# A nanobody against a Rhodospirillales metal-binding protein

An isoleucine, presenting its hydrophobic side chain from a loop among acidic neighbours, is the most distinctive residue of this site on a metal-binding protein from Rhodospirillales. An adjoining helix and another loop supply most of the remaining surface. Every structure and outcome here is a computed view of the interface, with nothing measured in a laboratory.

Target sequence: MTVELVICETCRRPEDPPEAIRPGAELVALMERALADAPDLAAQVRLRPMRCLMSCRRACAVAVRAATRMSYVLGDMAPDEVTVETLTAYLRAYAATADGIVPFKQWPQGVKGRFVSRLPPLEE

Starting nanobody: QLQLVESGGGLVQAGGSMRLSCAASGSVLYYSMGWHRQAPGKQRELVAAILGRYIRYDDSVKGRFTISRDNTKNTVYLQMNSLKVEDTAVYYCARRERPYRKYYYWGQGTQVTVSS

Computed backbone of the complex, before any changes:
């Protein structure tokens, strides 16, 4: 089953001029590169940028979801190499679950304290 | 060491057009590439930026300038139309290093002079 990483591409950085590329868009580009460099992960993960996750106060915001699995929204995902490593590790752990629930022992440090919300899968 | 080389500047009459090119010695694909300009006595300002499908412009050039890139040539372009005397400046190509840092690689710059 394909895991979807949703990234808020419109998240802002207050110190940037208005004409600068937004940090959300920078995070999209970083994750595109990370998936291009990891074919095994790219086979399981689809990147989906979107305009707004309504979590701008905890920018940058991302969501992780898959069919029949718990969905999670995370915040405070700055567009940097540490975040890429964190999301990559979390996506691998999430993809390995049947229900989307990664045991706490398997959480990368970078996700601790960063979960904004979760949603159960749609019922059939 | 990344090198950025601008070309295409020169003298142009107001209302005219000019295309700037920035050849990079390394990849432009996964980096925010931008054109900045500095008029005499003013601070350098970001004019346009491109990262993948994402493009942003300073309001003073929106609708007149178009940034684009050719990933196979590692080249970024700035098409400047309807030029105004106020557009007179040295134009610099820049690559923003690491999204969380404010480091840039800069080109040497190319002079654009718009005469009335």
């Amino acid at each position: 089953m394909t895991v979807e990483l949703v990234i808020c591409e419109t998240c802002r950085r207050p110190e940037d001029p208005p004409e600068a590329i937004r940090p959300g868009a920078e995070l999209v580009a970083l994750m595109e590169r990370a998936l291009a460099d990891a074919p095994d992960l790219a086979a399981q993960v689809r990147l989906r940028p979107m305009r707004c996750l309504m979590s701008c106060r905890r920018a940058c915001a991302v969501a992780v979801r898959a069919a029949t699995r718990m969905s999670y929204v995370l915040g405070d995902m700055a567009p940097d190499e540490v975040t890429v490593e964190t999301l990559t590790a979390y996506l691998r752990a999430y993809a390995a679950t049947a229900d989307g629930i990664v045991p706490f022992k398997q959480w990368p440090q970078g996700v601790k304290g960063r979960f904004v919300s979760r949603l159960p899968p749609l019922e059939e | 060491q990344l090198q950025l080389v601008e070309s295409g500047g020169g003298l142009v009459q107001a209302g005219g057009s000019m295309r700037l090119s920035c050849a990079a010695s390394g990849s432009v694909l996964y980096y925010s590439m931008g054109w900045h300009r500095q008029a005499p006595g003013k601070q350098r300002e970001l004019v346009a930026a491109i990262l993948g499908r994402y493009i942003r412009y300073d309001d003073s050039v929106k609708g007149r300038f178009t940034i684009s890139r050719d990933n196979t040539k590692n080249t970024v372009y700035l098409q400047m139309n309807s030029l105004k005397v106020e557009d007179t400046a040295v134009y610099y190509c820049a690559r923003r290093e690491r999204p969380y840092r404010k480091y840039y690689y800069w080109g040497q710059g190319t002079q654009v002079t718009v005469s009335s």

Numbering runs sequentially along each chain and follows no antibody scheme. In the starting design, which serves as the first lead, the binder's CDR2 covers that isoleucine, target Ile21, and extends along the helix. CDR1 rests against target Glu32 and Arg33, while CDR3 reaches target Pro79.

1. P99G, in CDR3, greatly improves predicted binding and becomes the current lead. The binder's Pro99 rests against target Glu26 and Pro79, whereas Gly99 uses its backbone to hydrogen-bond with Glu26 and with the backbone of Pro79. Proline has no amide hydrogen and restricts the chain, so its removal probably frees the loop to pair with the target. Elsewhere, binder Lys102 replaces Leu46 and Arg56 against target Glu19.

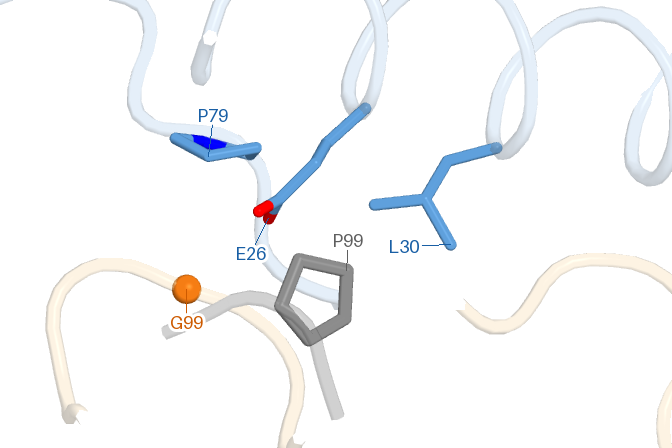
P99G is shown with target Glu26, Leu30 and Pro79, with the old side chain in gray, the new residue in orange and the target's residues in blue. Throughout, dashed lines are the polar contacts of just the one model drawn; the discussion ignores those that don't recur across predictions.

2. With L51M, in CDR2, predicted binding is essentially unchanged, and the lead keeps leucine. Methionine covers the same target residues, Ile21, Glu26 and Ala29, and also reaches Leu30. However, binder Gly99 loses its hydrogen bond to target Glu26. The position seems to accept a longer hydrophobic chain without profiting from it.

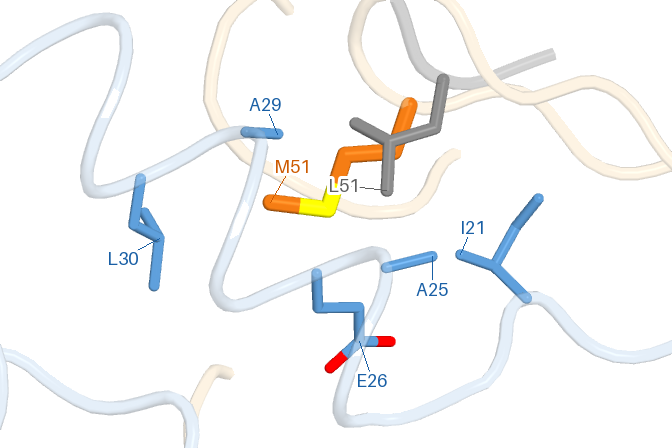
L51M is shown among target Ile21, Glu26, Ala29 and Leu30.

3. Y54R, also in CDR2, sharply decreases predicted affinity and is dropped. The binder's Tyr54 hydrogen-bonds to target Glu9 and lies against Ala25 and Val28, a setting suited to a ring with a polar tip. Arginine might seem a natural partner for the glutamate, but this candidate cannot be placed reliably on the target, so its contacts are unknown. Loss of the ring's fit against the helix is a plausible cause.

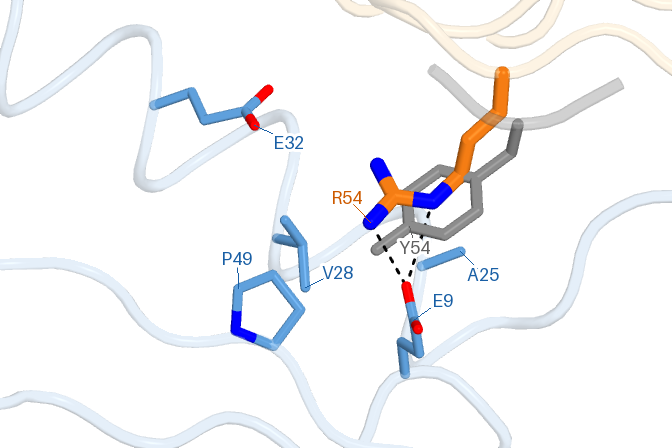
Y54R is shown with target Glu9, Ala25 and Val28.

4. The pair S32F, in CDR1, and R56Y, in CDR2, reduces predicted binding and is not kept. Binder Ser32 only grazes target Ile21, while Arg56 hydrogen-bonds to the backbone of target Ala20. Both new rings settle on Ile21, and that bond disappears. Binder Ala49 also leaves Ile21, and Gly99 loses its bond to target Glu26. Crowding around the isoleucine is a reasonable inference, although this candidate cannot separate the two mutations.

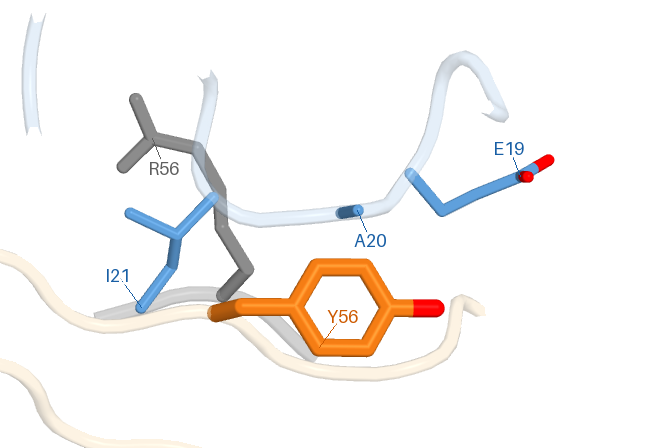
R56Y is shown beside target Glu19, Ala20 and Ile21.

5. Y100Q, in CDR3, brings a large decrease in predicted affinity, so tyrosine stays. The binder's Tyr100 nestles among target Arg13, Pro23, Ala78 and Pro79, where the prolines offer good surfaces for an aromatic ring. Glutamine finds no lasting contact, the nanobody shifts, and neighbouring Gly99 loses its backbone hydrogen bonds. The ring appears to anchor this stretch of CDR3.

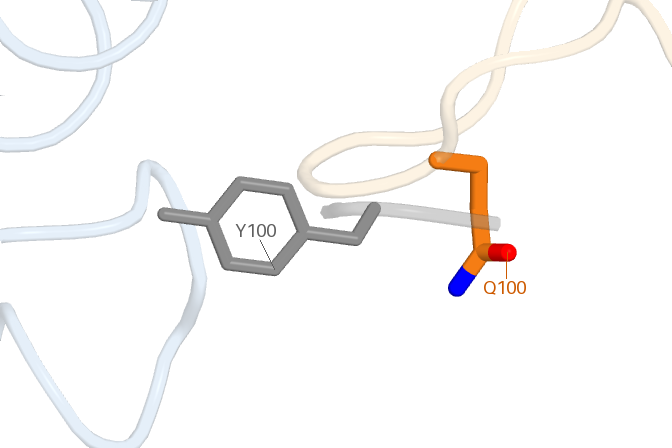
Y100Q is shown with the old binder superimposed on the new pose.

6. When G99A and Y104D are combined in CDR3, predicted binding is greatly reduced, and neither is retained. Ala99 lacks the glycine's bonds to target Glu26 and Pro79, and binder Tyr100 slips away from target Arg13 and Ala78. Binder Tyr104 only brushes target Glu19, and Asp104 has no stable partner. The added methyl group could disturb the loop, or the new charge could be unwelcome near an acidic surface, but the two effects are confounded.

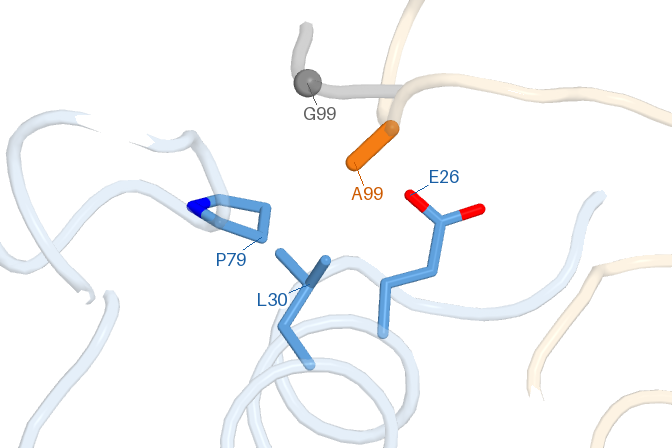
G99A is shown with target Glu26, Leu30 and Pro79.

7. Combining G99A with a different CDR3 mutation, Y103N, leaves predicted binding about the same, and the current lead stands. Here Ala99 keeps the backbone bond to target Pro79 and touches Asp80, though the bond to Glu26 is absent. Binder position 103 makes no persistent contact as either residue. Alanine can therefore be tolerated at 99, which suggests that the previous loss involves Y104D, alone or in combination.

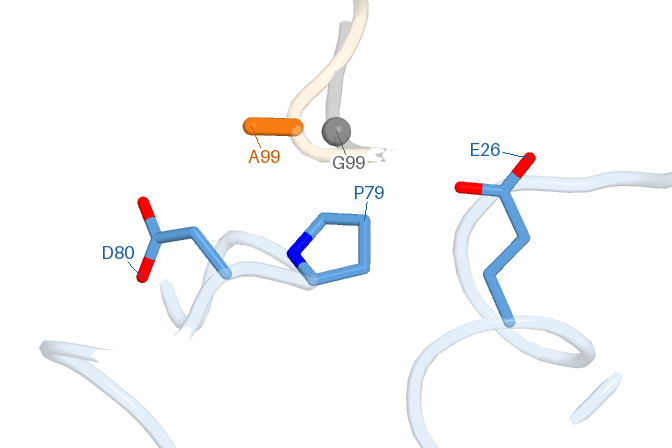
G99A is shown with target Glu26, Pro79 and Asp80.

8. After R56I, in CDR2, predicted affinity holds roughly level, and the mutation is not adopted. Isoleucine gives up the arginine's hydrogen bond to the backbone of target Ala20 and lies against both Ala20 and Ile21. Added nonpolar contact may offset the missing bond, and a positive charge seems dispensable here.

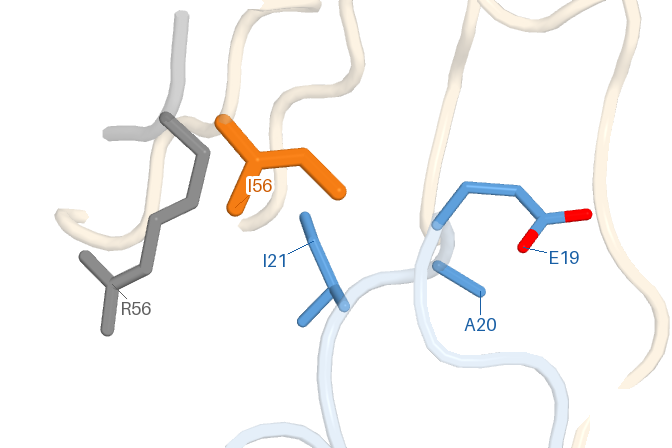
R56I is shown next to target Glu19, Ala20 and Ile21.

9. G52Y and R56Y, both in CDR2, increase predicted affinity and pass into the current lead. Where Gly52 has no regular contact, Tyr52 lays a ring on target Ala29 and Glu32. Tyr56 stays against target Ala20 without the arginine's hydrogen bond, and binder Arg53 switches its salt bridge from target Glu32 to Glu9. Fuller coverage of the helix is an attractive explanation, but neither mutation is tested alone.

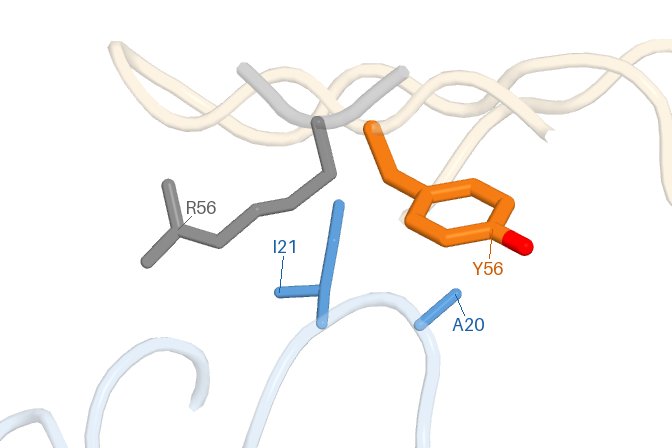
R56Y is shown with target Ala20 and Ile21.

10. With Y52N in CDR2 and R96N in CDR3, predicted binding is reduced, and the lead is unaltered. Asn52 hydrogen-bonds to target Glu32 but does not reproduce the ring's packing on the helix. Binder position 96 exchanges a salt bridge with target Glu19 for a hydrogen bond to Glu26, while binder Arg53 returns to target Glu32. The small amides apparently fail to repay the combined loss of aromatic surface and charge pairing.

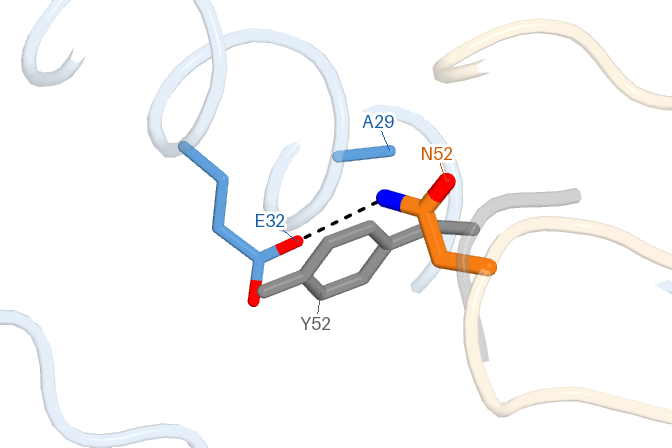
Y52N is shown beside target Ala29 and Glu32.

11. S32N in CDR1 and L51I in CDR2 together improve predicted binding, and this candidate becomes the current lead. In place of serine's glancing contact with target Ile21, Asn32 hydrogen-bonds to target Glu26, whose carboxylate is a good acceptor for an amide. Ile51 meets the same target residues as leucine: Ile21, Glu26 and Ala29. The new bond is the visible difference, though the branching of isoleucine may also contribute.

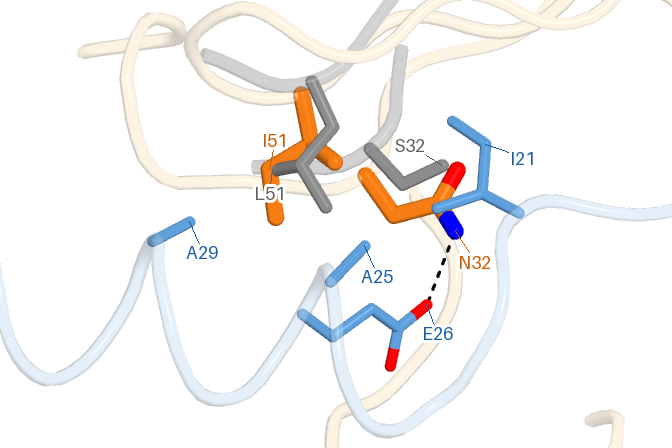
L51I and S32N are shown with target Ile21, Ala25, Glu26 and Ala29.

12. For Y31N in CDR1 with Y100I in CDR3, predicted affinity decreases, so both tyrosines remain. Asn31 loses the hydrogen bond that Tyr31 makes to target Arg33. Ile100 fails to hold the patch around target Pro23 and Pro79, and binder Arg98 no longer lies against target Glu81. Either mutation may be costly, but hydrophobic character alone does not seem to preserve the contacts at 100.

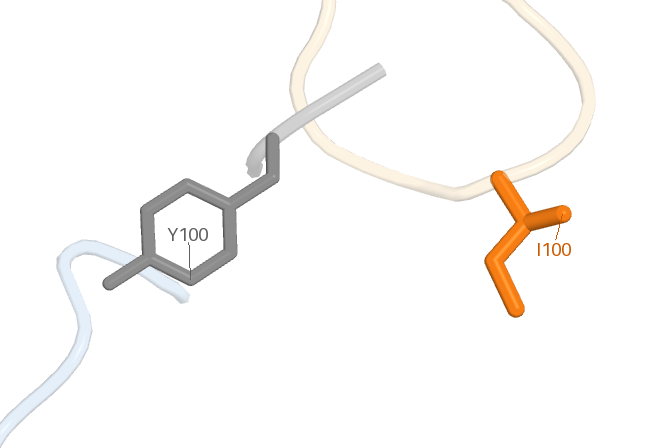
Y100I is shown with the previous binder overlaid on the new pose.

13. Y56W in CDR2, paired with Y100D in CDR3, reduces predicted binding and is set aside. In the current lead, Tyr56 touches target Glu19 and Ala20 and hydrogen-bonds to the Glu19 backbone; tryptophan keeps only the Ala20 contact. Asp100 abandons the patch that tyrosine occupies. A new salt bridge from binder Arg101 to target Asp16 appears insufficient to cover these losses.

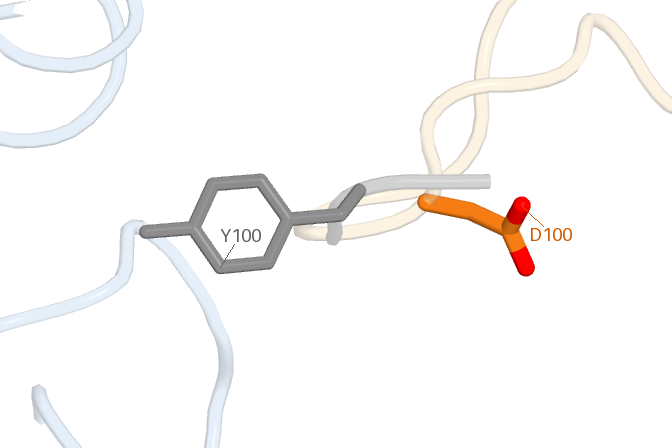
Y100D is shown with the old binder aligned to the new pose.

14. N32F, alone in CDR1, causes a steep fall in predicted affinity and is discarded. Phenylalanine trades the hydrogen bond to target Glu26 for contact with Ile21, and binder Ala49 leaves that isoleucine, as in candidate 4. The disturbance extends to CDR3, where Gly99 loses its bond to target Pro79 and Tyr100 parts from target Pro23. A bulky, rigid ring at 32 probably prevents the surrounding loops from seating properly.

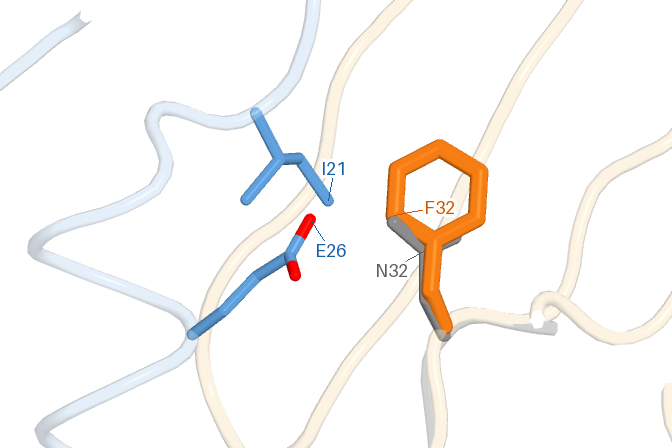
N32F is shown with target Ile21 and Glu26.

15. N32L in CDR1 and Y100W in CDR3 leave predicted binding effectively unchanged, and the lead stays in place. Leu32 replaces the asparagine's hydrogen bond with packing against target Ile21 and Glu26. Trp100 retains all the tyrosine's partners and adds target Ala59, while binder Lys102 gains a salt bridge to target Glu19. A gain could be masking a loss, but the result fits a preference for an aromatic ring at 100 and suggests that phenylalanine's difficulty at 32 is size or shape.

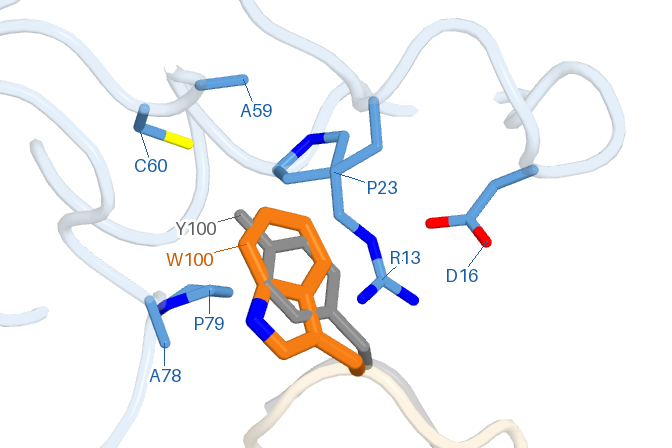
Y100W is shown among target Arg13, Pro23, Ala59, Ala78 and Pro79.

16. With the adjacent CDR2 mutations I51V and Y52N, predicted affinity decreases, and neither is carried forward. The shorter Val51 still reaches target Ile21 but loses Glu26 and Ala29. Asn52 preserves the tyrosine's hydrogen bond to target Glu32 and its contact with Ala29, yet gives up packing against Val28 and Glu32. Since the bond survives, thinner coverage of the helix is the likelier cause, with each mutation's share unresolved.

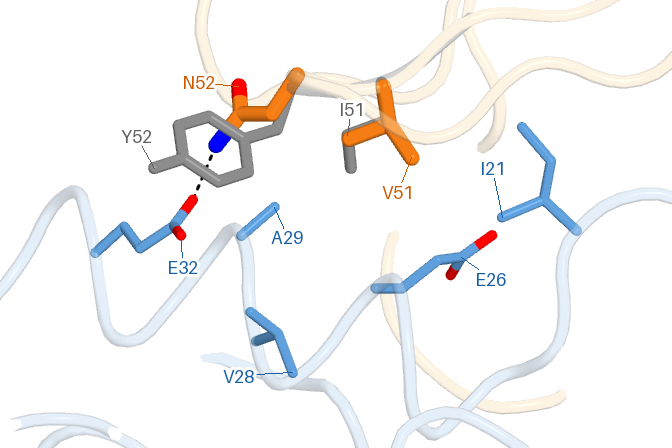
Y52N and I51V are shown with target Ile21, Glu26, Val28, Ala29 and Glu32.

17. Y30R, in CDR1, strongly reduces predicted binding and is not retained. Binder Tyr30 lies across target Glu32 and Arg33. Arginine forms a salt bridge with target Asp37, but also brings its positive charge close to Arg33. In CDR2, Tyr52 loses its bond to target Glu32, while Ala49 and Ile51 separate from target Ile21 and Glu26, respectively. Repulsion and the missing ring plausibly outweigh the new ion pair.

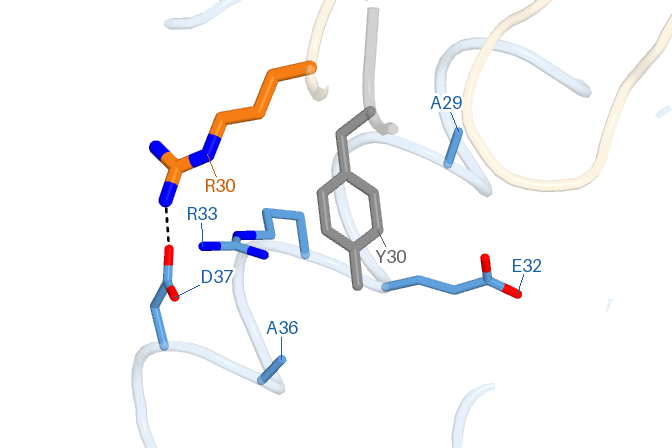
Y30R is shown with target Glu32, Arg33, Ala36 and Asp37.

The best design overall is candidate 11, which carries S32N, L51I, G52Y, R56Y and P99G. Its predicted binding is greatly improved over the start, and its interface is modelled with confidence.

Final nanobody: QLQLVESGGGLVQAGGSMRLSCAASGSVLYYNMGWHRQAPGKQRELVAAIIYRYIYYDDSVKGRFTISRDNTKNTVYLQMNSLKVEDTAVYYCARRERGYRKYYYWGQGTQVTVSS

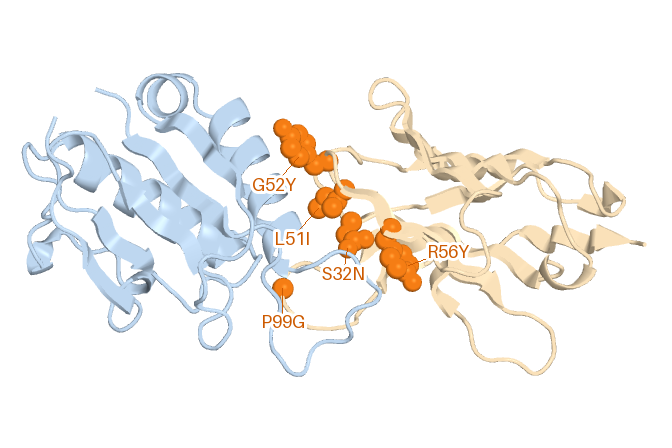
The whole final complex is shown with the target in pale blue, the binder in pale orange and the side chains that differ from the start as orange spheres.

Against this target, the predictions favor aromatic side chains at binder positions 30, 54 and 100, each supported by a single mutation. Tyr30 and Tyr54 cover the target helix, and tyrosine or possibly tryptophan at 100 fills the patch by target Pro23 and Pro79. Position 99 is best small and able to pair its backbone with target Pro79, as glycine does and alanine can.

Around target Ile21 and Glu26, the predictions favor isoleucine, leucine or methionine at binder position 51 and a moderately sized residue such as asparagine at 32. Tyrosine at 52 extends the coverage of the helix, although its support comes only from paired mutations, and position 56 is comparatively permissive. Binder Arg53, Arg96 and Arg98 complement target Glu9, Glu26 and Glu81, but the acidic surface does not welcome arginine everywhere. The choices to avoid are arginine at binder positions 30 or 54, phenylalanine at 32, proline at 99, a nonaromatic residue at 100 and, more tentatively, aspartate at 104.